User: The target is a four helix bundle protein from Bacillales. The site lies along its helices and mixes nonpolar and charged side chains.

Target sequence: MKEFQVRDFRKLLVYQKAMEWYGEISDIVKKLPWEEKDGIGKQIRRSSSSVSANLAEGNGQYYKQKDISFINNALGSAAETQMWLDALLQGGYIDQATHANLDEKAIEIRKMLVAMMKKIKNEIEEKKNIA

Starting minibinder, 81 residues: MSEAERRLSRRFAERMLESGYFEAVRAGISPDDIDGAVAFARRKAERLQAWLARRAGRRPLELPLDEIREFLERIAREVYR

Reply: All structures and binding effects here are computed rather than measured, so they may be mistaken.

User: Binder E18 forms a salt bridge with target R110, and binder F22 rests on target L75, G76 and A79. Which way does affinity move with E18→R and F22→E?

Reply: Sharply downward, by prediction, and no reliable pose emerges. Arginine probably repels target R110 while glutamate puts charge on a nonpolar patch, though their effects can't be separated.

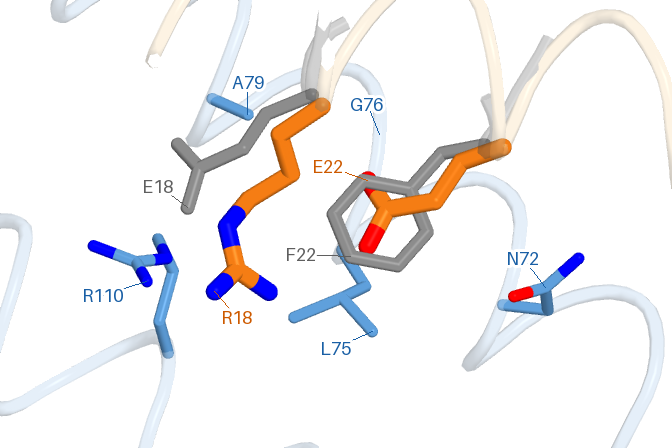
F22→E and E18→R near target L75, A79 and R110, with old side chains gray, new ones orange and target residues blue. Each close-up shows one of several predicted models, with close polar atoms joined by dashes; the discussion ignores those that don't recur across predictions.

User: Binder Y80 hydrogen-bonds to target N72, lies against M117 and has a backbone hydrogen bond with K121, while binder E23 and I68 make no lasting contact. After E23→A, I68→T and Y80→L, is binding more or less avid?

Reply: Less avid, the prediction suggests. The binder's placement becomes uncertain. I suspect Y80→L, since it alone replaces a contacting residue.

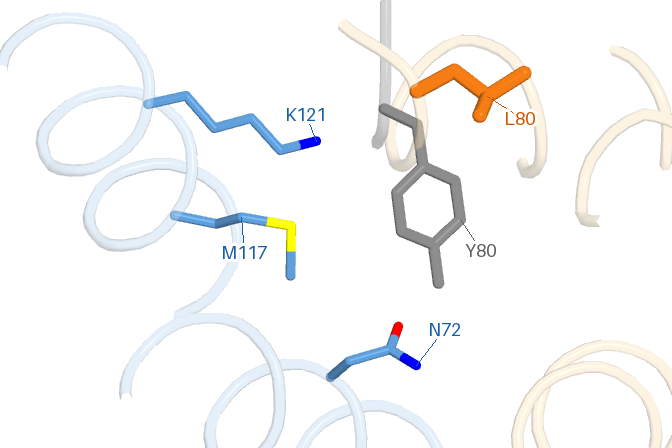
Y80→L near target N72, M117 and K121.

User: Binder R15 touches target Q82 and M83 and pairs with D86 and D103. Binder E18 pairs with target R110, and binder L48 meets target M83 and W84. Do R15→E, E18→M and L48→R hold the target more firmly than the template, our best design so far?

Reply: No, far less firmly as modelled, with no dependable pose. Glutamate would face acidic partners, methionine cannot form a salt bridge, and arginine would bring charge into a greasy contact. Any of these could contribute.

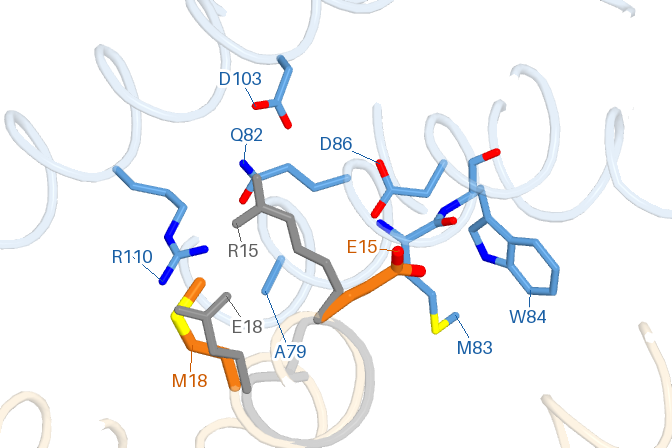
R15→E and E18→M, overlaid on the earlier pose, near target D86, D103 and R110.

User: Which direction does binding move with Y80→L alone, replacing the ring beside target N72, M117 and K121?

Reply: Steeply downward in the prediction, without a trustworthy pose. Leucine lacks tyrosine's reach and hydroxyl, which probably anchor the binder's third helix. Why it costs less alongside E23→A and I68→T is unclear.

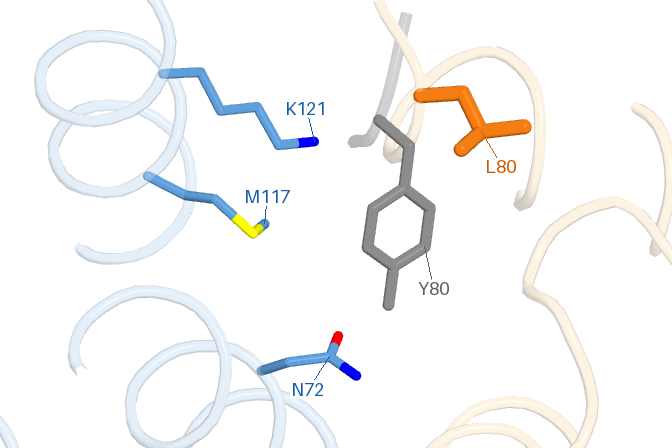
Y80→L alone, beside target N72, M117 and K121.

User: What is your best estimate for F22→W, at the ring covering target L75, G76 and A79: does it strengthen, weaken or preserve binding?

Reply: Weakens, by this prediction. Tryptophan keeps target L75 and G76 but trades A79 for N72, and binder V25 loses its contact there. The larger ring may fit this shallow patch less well.

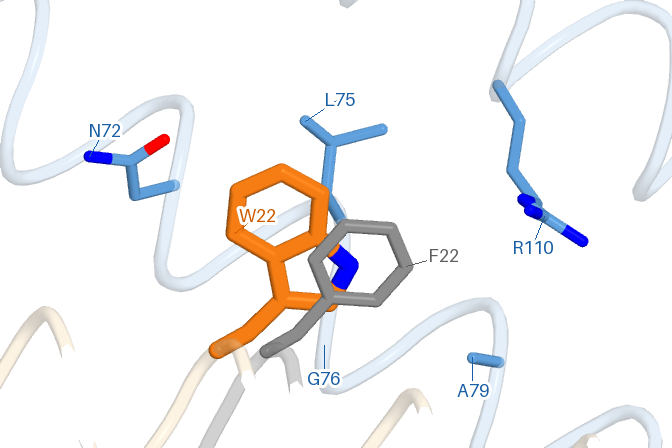
F22→W against target N72, L75, G76 and A79.

User: Binder S19, in the first helix, touches target A79. True or false: the S19→V design binds less tightly than the template.

Reply: False; it is predicted to bind far more tightly and becomes the template. Valine contacts target A79 and E80, and binder E18 also settles against A79. A small, branched nonpolar side chain probably fills this space better than serine, with no hydroxyl to strip of water.

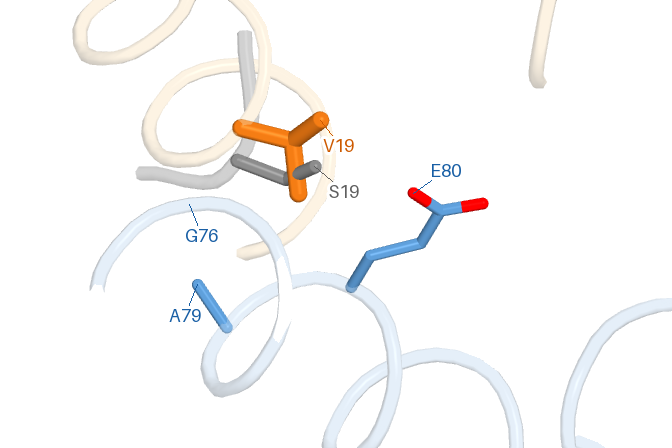
S19→V near target G76, A79 and E80.

User: Here binder R11 pairs with target D86, binder M16 touches target M83, and binder F22 covers its patch with a backbone hydrogen bond to target N72. Where does affinity go with R11→P, M16→H and F22→Y?

Reply: Downward, as computed. Histidine retains target M83 and tyrosine hydrogen-bonds to target R110, but proline loses the salt bridge. It may also distort the first helix, though its effect isn't isolated.

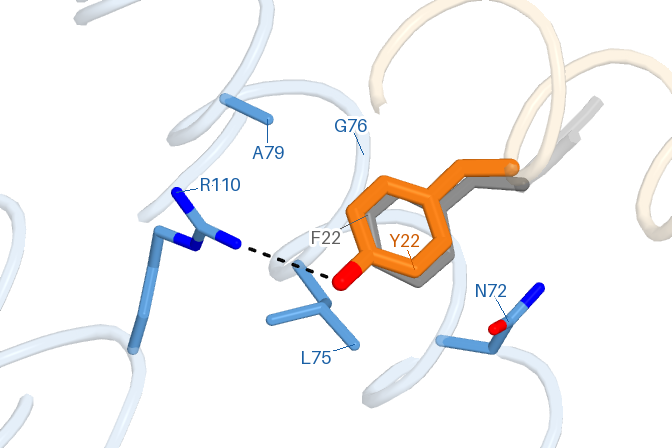
F22→Y near target L75, G76, A79 and R110.

User: Binder F12 lies against target D86, A87 and Q90, and binder Y80 still meets target N72, M117 and K121. After F12→L and Y80→L, is binding more or less avid?

Reply: Much less avid, it seems from the prediction. Binder L12 shifts to target M83, while binder L80 only grazes target K121. Given its earlier effect alone, losing tyrosine could account for the drop.

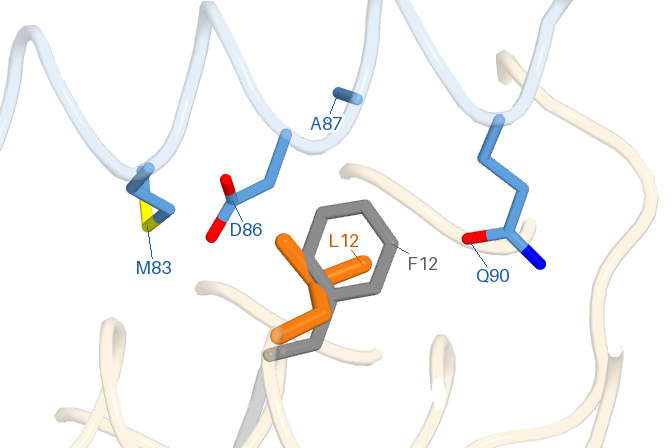
F12→L near target M83, D86, A87 and Q90.

User: I'm curious whether F12→L with A13→V and V25→L gives a firmer hold than the template. Binder F12 has those same partners, A13 has none, and V25 touches target N72.

Reply: Yes, a firmer predicted hold, making this the template. Binder L12 fits against target M83, D86 and A87, while V13 and L25 make no stable contact. Binder L52 gains target I40 and A87, and binder S9 hydrogen-bonds to target Q90. The helices may seat better, but no single mutation can take credit.

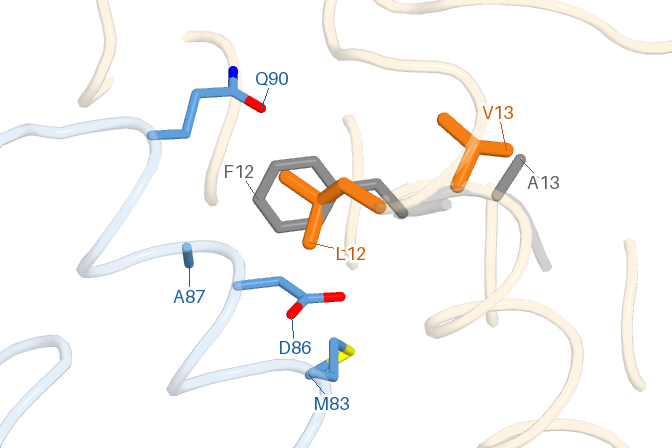
F12→L and A13→V, with target M83, D86, A87 and Q90.

User: Binder R26 leans on target N73, and binder L52 on target I40 and A87. Which direction does binding move with R26→Y and L52→F?

Reply: Downward, as modelled. Tyrosine keeps target N73, while phenylalanine exchanges target I40 for W84, which binder L48 loses. The ring may crowd its neighbour on the second helix.

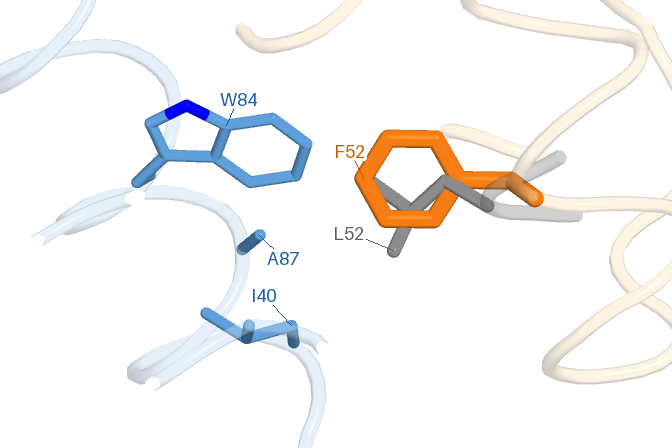
L52→F among target I40, W84 and A87.

User: Binder V19 now touches target E80 and M83, and binder Y80 holds target N72 and M117. Would you estimate that V19→Y with Y80→L strengthens, weakens or preserves binding?

Reply: Weakens it greatly, by the computed estimate. Binder Y19 keeps valine's partners, but L80 merely brushes target K121. The missing Y80 anchor is a likely cause, so this says little about bulk at binder position 19.

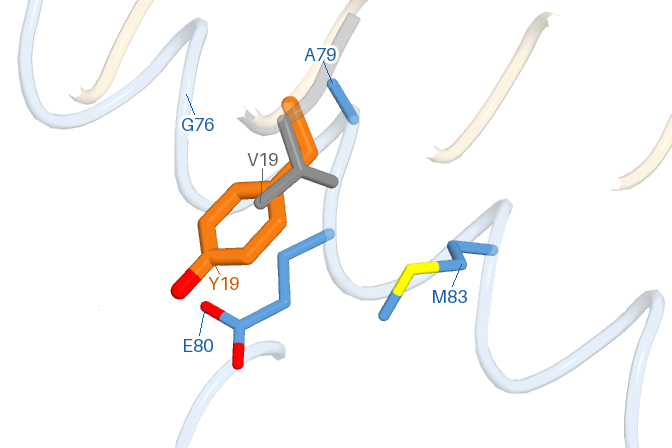
V19→Y near target A79, E80 and M83.

User: Binder L48 sits on target M83 and W84, and binder W51 on target G39, I40 and W84. True or false: L48→T with W51→S binds less tightly than the template.

Reply: True, far less tightly in the prediction. Threonine keeps only target M83, and serine has no lasting partner. These short polar side chains probably leave the hydrophobic surface around target I40 and W84 uncovered.

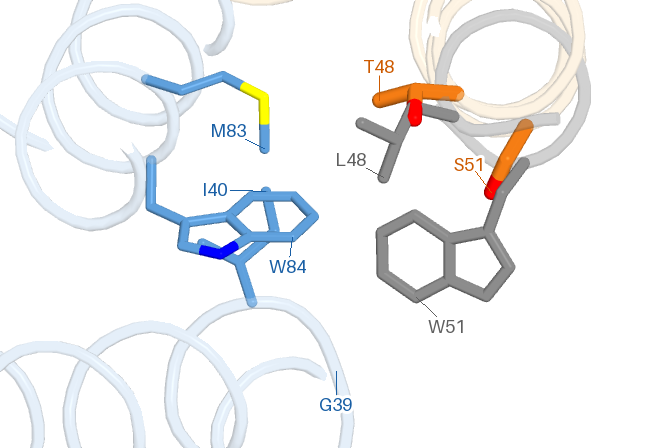
W51→S and L48→T near target G39, I40, M83 and W84.

User: Neither binder L25 nor A56 has a consistent target contact. Which way does affinity move with L25→V and A56→T?

Reply: Upward, by prediction, so both enter the template. The restored valine skims target N72, and threonine skims target I40. Elsewhere, binder V19, R55 and V79 gain target A79, G39 and V114, respectively. The mutated residues' faint contacts don't readily explain the improvement.

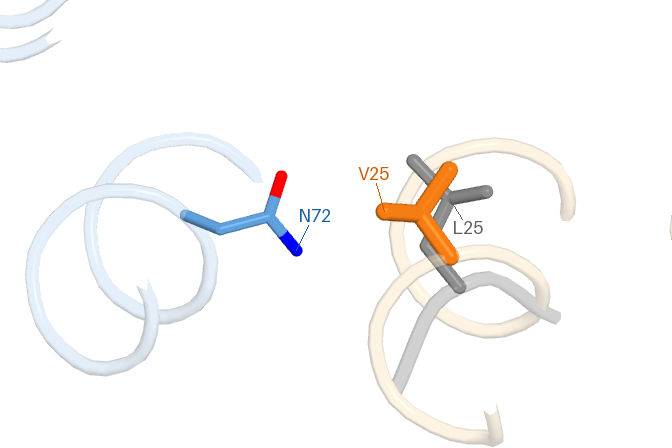
L25→V beside target N72.

User: Binder F22 still covers target L75, G76 and A79. After F22→N, does the binder hold on more or less avidly?

Reply: Far less avidly, as modelled. Asparagine hardly reaches target G76 and A79, and binder V19 also loses A79. Such small target residues leave a flat surface that probably needs a broad nonpolar partner.

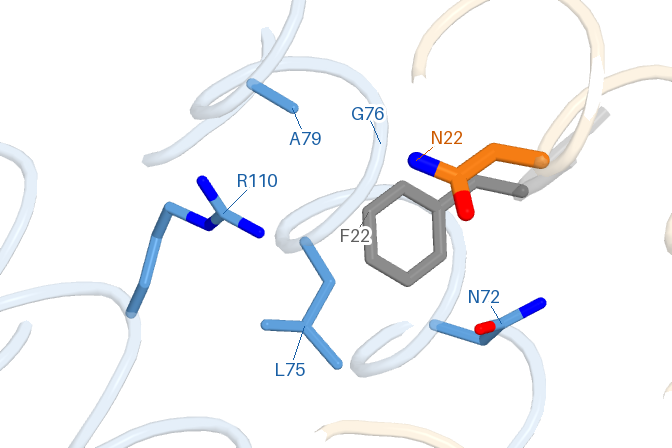
F22→N near target L75, G76 and A79.

User: Binder W51 contacts target G39, I40, Q43 and W84. Binder R55 touches target G39 and hydrogen-bonds to E35's backbone, while binder P64, in a loop, has no partner. Do W51→Y, R55→F and P64→D leave the target more firmly bound?

Reply: No, about as firmly by prediction, so the template stays. Tyrosine keeps only target W84, but phenylalanine reaches target E36, I40, A87, L88, G91 and Y93. Gains and losses may cancel.

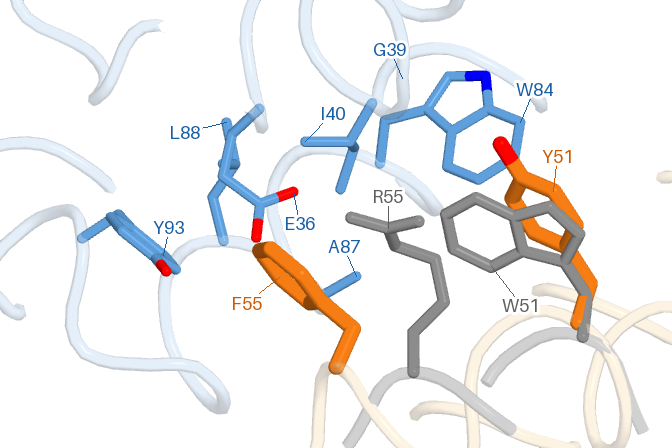
R55→F and W51→Y near target I40, W84 and Y93, with the old binder overlaid on the new pose.

User: Which direction does binding move with R26→D, where the arginine rests against target N73?

Reply: Nowhere; predicted binding stays roughly flat, and the template is unchanged. Aspartate keeps target N73 and adds a hydrogen bond to N72, while binder L52 and R55 lose contacts. Positive charge seems dispensable beside these neutral amides.

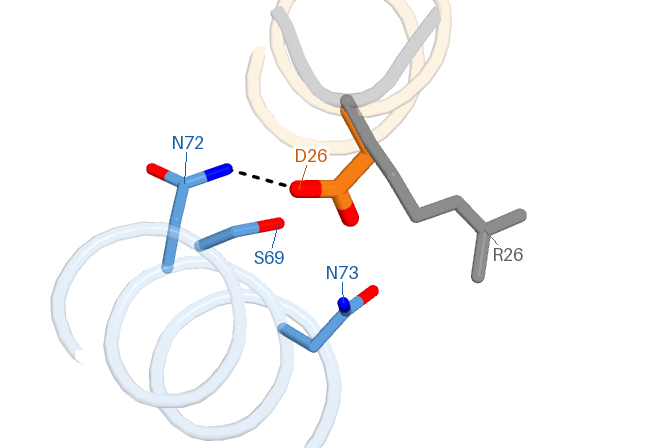
R26→D near target S69, N72 and N73.

User: Binder R11 now only grazes target D86, and binder R26 touches target N73. What is your estimate for R11→K with R26→N: stronger, weaker or preserved binding?

Reply: Weaker, by this prediction. Lysine also grazes target D86, and asparagine hydrogen-bonds to target N72 and N73. Binder L52 and R55 lose packing, but they do with R26→D too, so the contacts don't explain the decline.

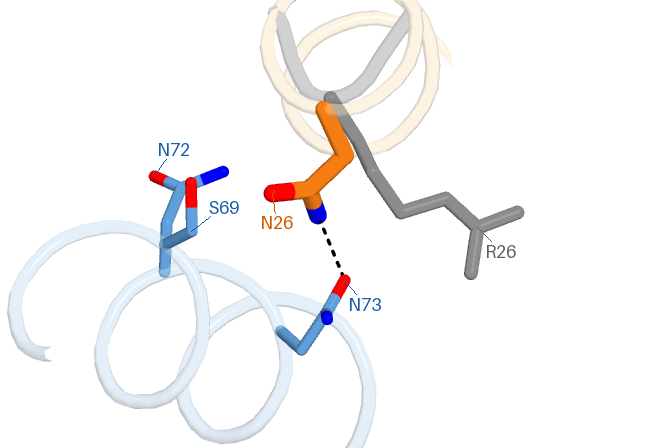
R26→N near target S69, N72 and N73.

User: Binder F22 covers target L75, G76 and A79, binder L48 meets target M83 and W84, and binder R81 has a backbone hydrogen bond with target K118. True or false: F22→I, L48→F and R81→K together loosen binding.

Reply: True, the computed binding is much looser. Isoleucine loses target A79, phenylalanine keeps leucine's partners, and lysine scarcely reaches target K118. Binder L12 also loses target M83 and A87. Side-chain shape probably matters as well as hydrophobicity.

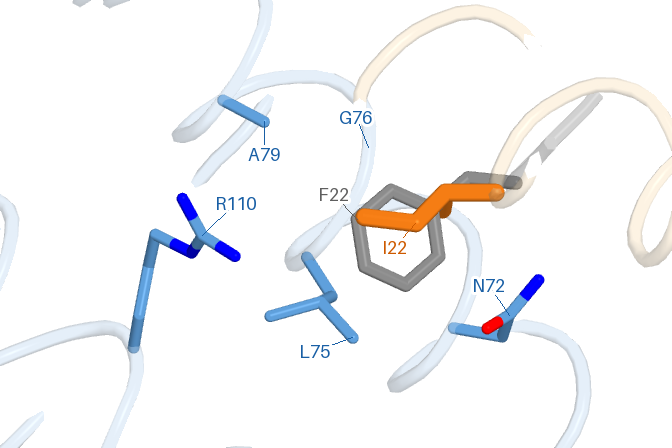
F22→I near target L75, G76 and A79.

User: Binder L48 has those same partners, binder L52 touches target I40, W84 and A87, and binder R55 meets target E35 and G39. Where does affinity go with L48→A, L52→Y and R55→Q?

Reply: Far downward, as predicted. Alanine and glutamine lose touch with the target. Tyrosine keeps target A87 and hydrogen-bonds to Q90, which loses its bond to binder R58. The second helix probably gives up too much nonpolar packing.

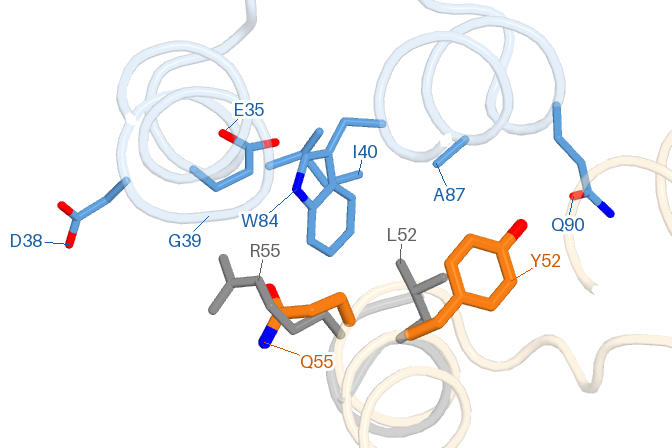
L52→Y and R55→Q near target E35, I40, W84, A87 and Q90.

User: Which design comes out best overall?

Reply: The template carrying F12→L, A13→V, S19→V and A56→T, which is predicted to bind far better than the start, with a confidently modelled interface.

Its sequence: MSEAERRLSRRLVERMLEVGYFEAVRAGISPDDIDGAVAFARRKAERLQAWLARRTGRRPLELPLDEIREFLERIAREVYR

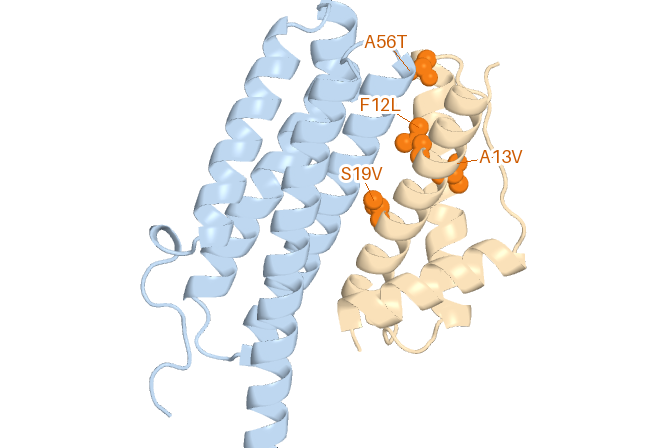
The final complex, with the target pale blue, the binder pale orange and side chains that differ from the start as orange spheres.

User: What does this target want from a binder?

Reply: The predictions favor closely fitted nonpolar side chains bordered by polar contacts. The clearest preferences are valine at binder position 19 against target A79 and E80, phenylalanine at 22 over target L75, G76 and A79, and tyrosine at 80 against target N72 and M117.

With less certainty, because these positions change only in combination, they favor binder L12, L48, W51 and L52 around target I40, M83, W84 and A87. The same goes for binder R15 pairing with target D86 and D103, and binder E18 with target R110. Binder position 26 tolerates aspartate, and tyrosine at 51 is tolerated in a design with phenylalanine at 55.

On the binder, the predictions argue against leucine at 80, a bulkier or polar replacement for F22, and small polar residues on the second helix's contact face. Reversing the salt-bridge charges or putting proline in the first helix also looks risky.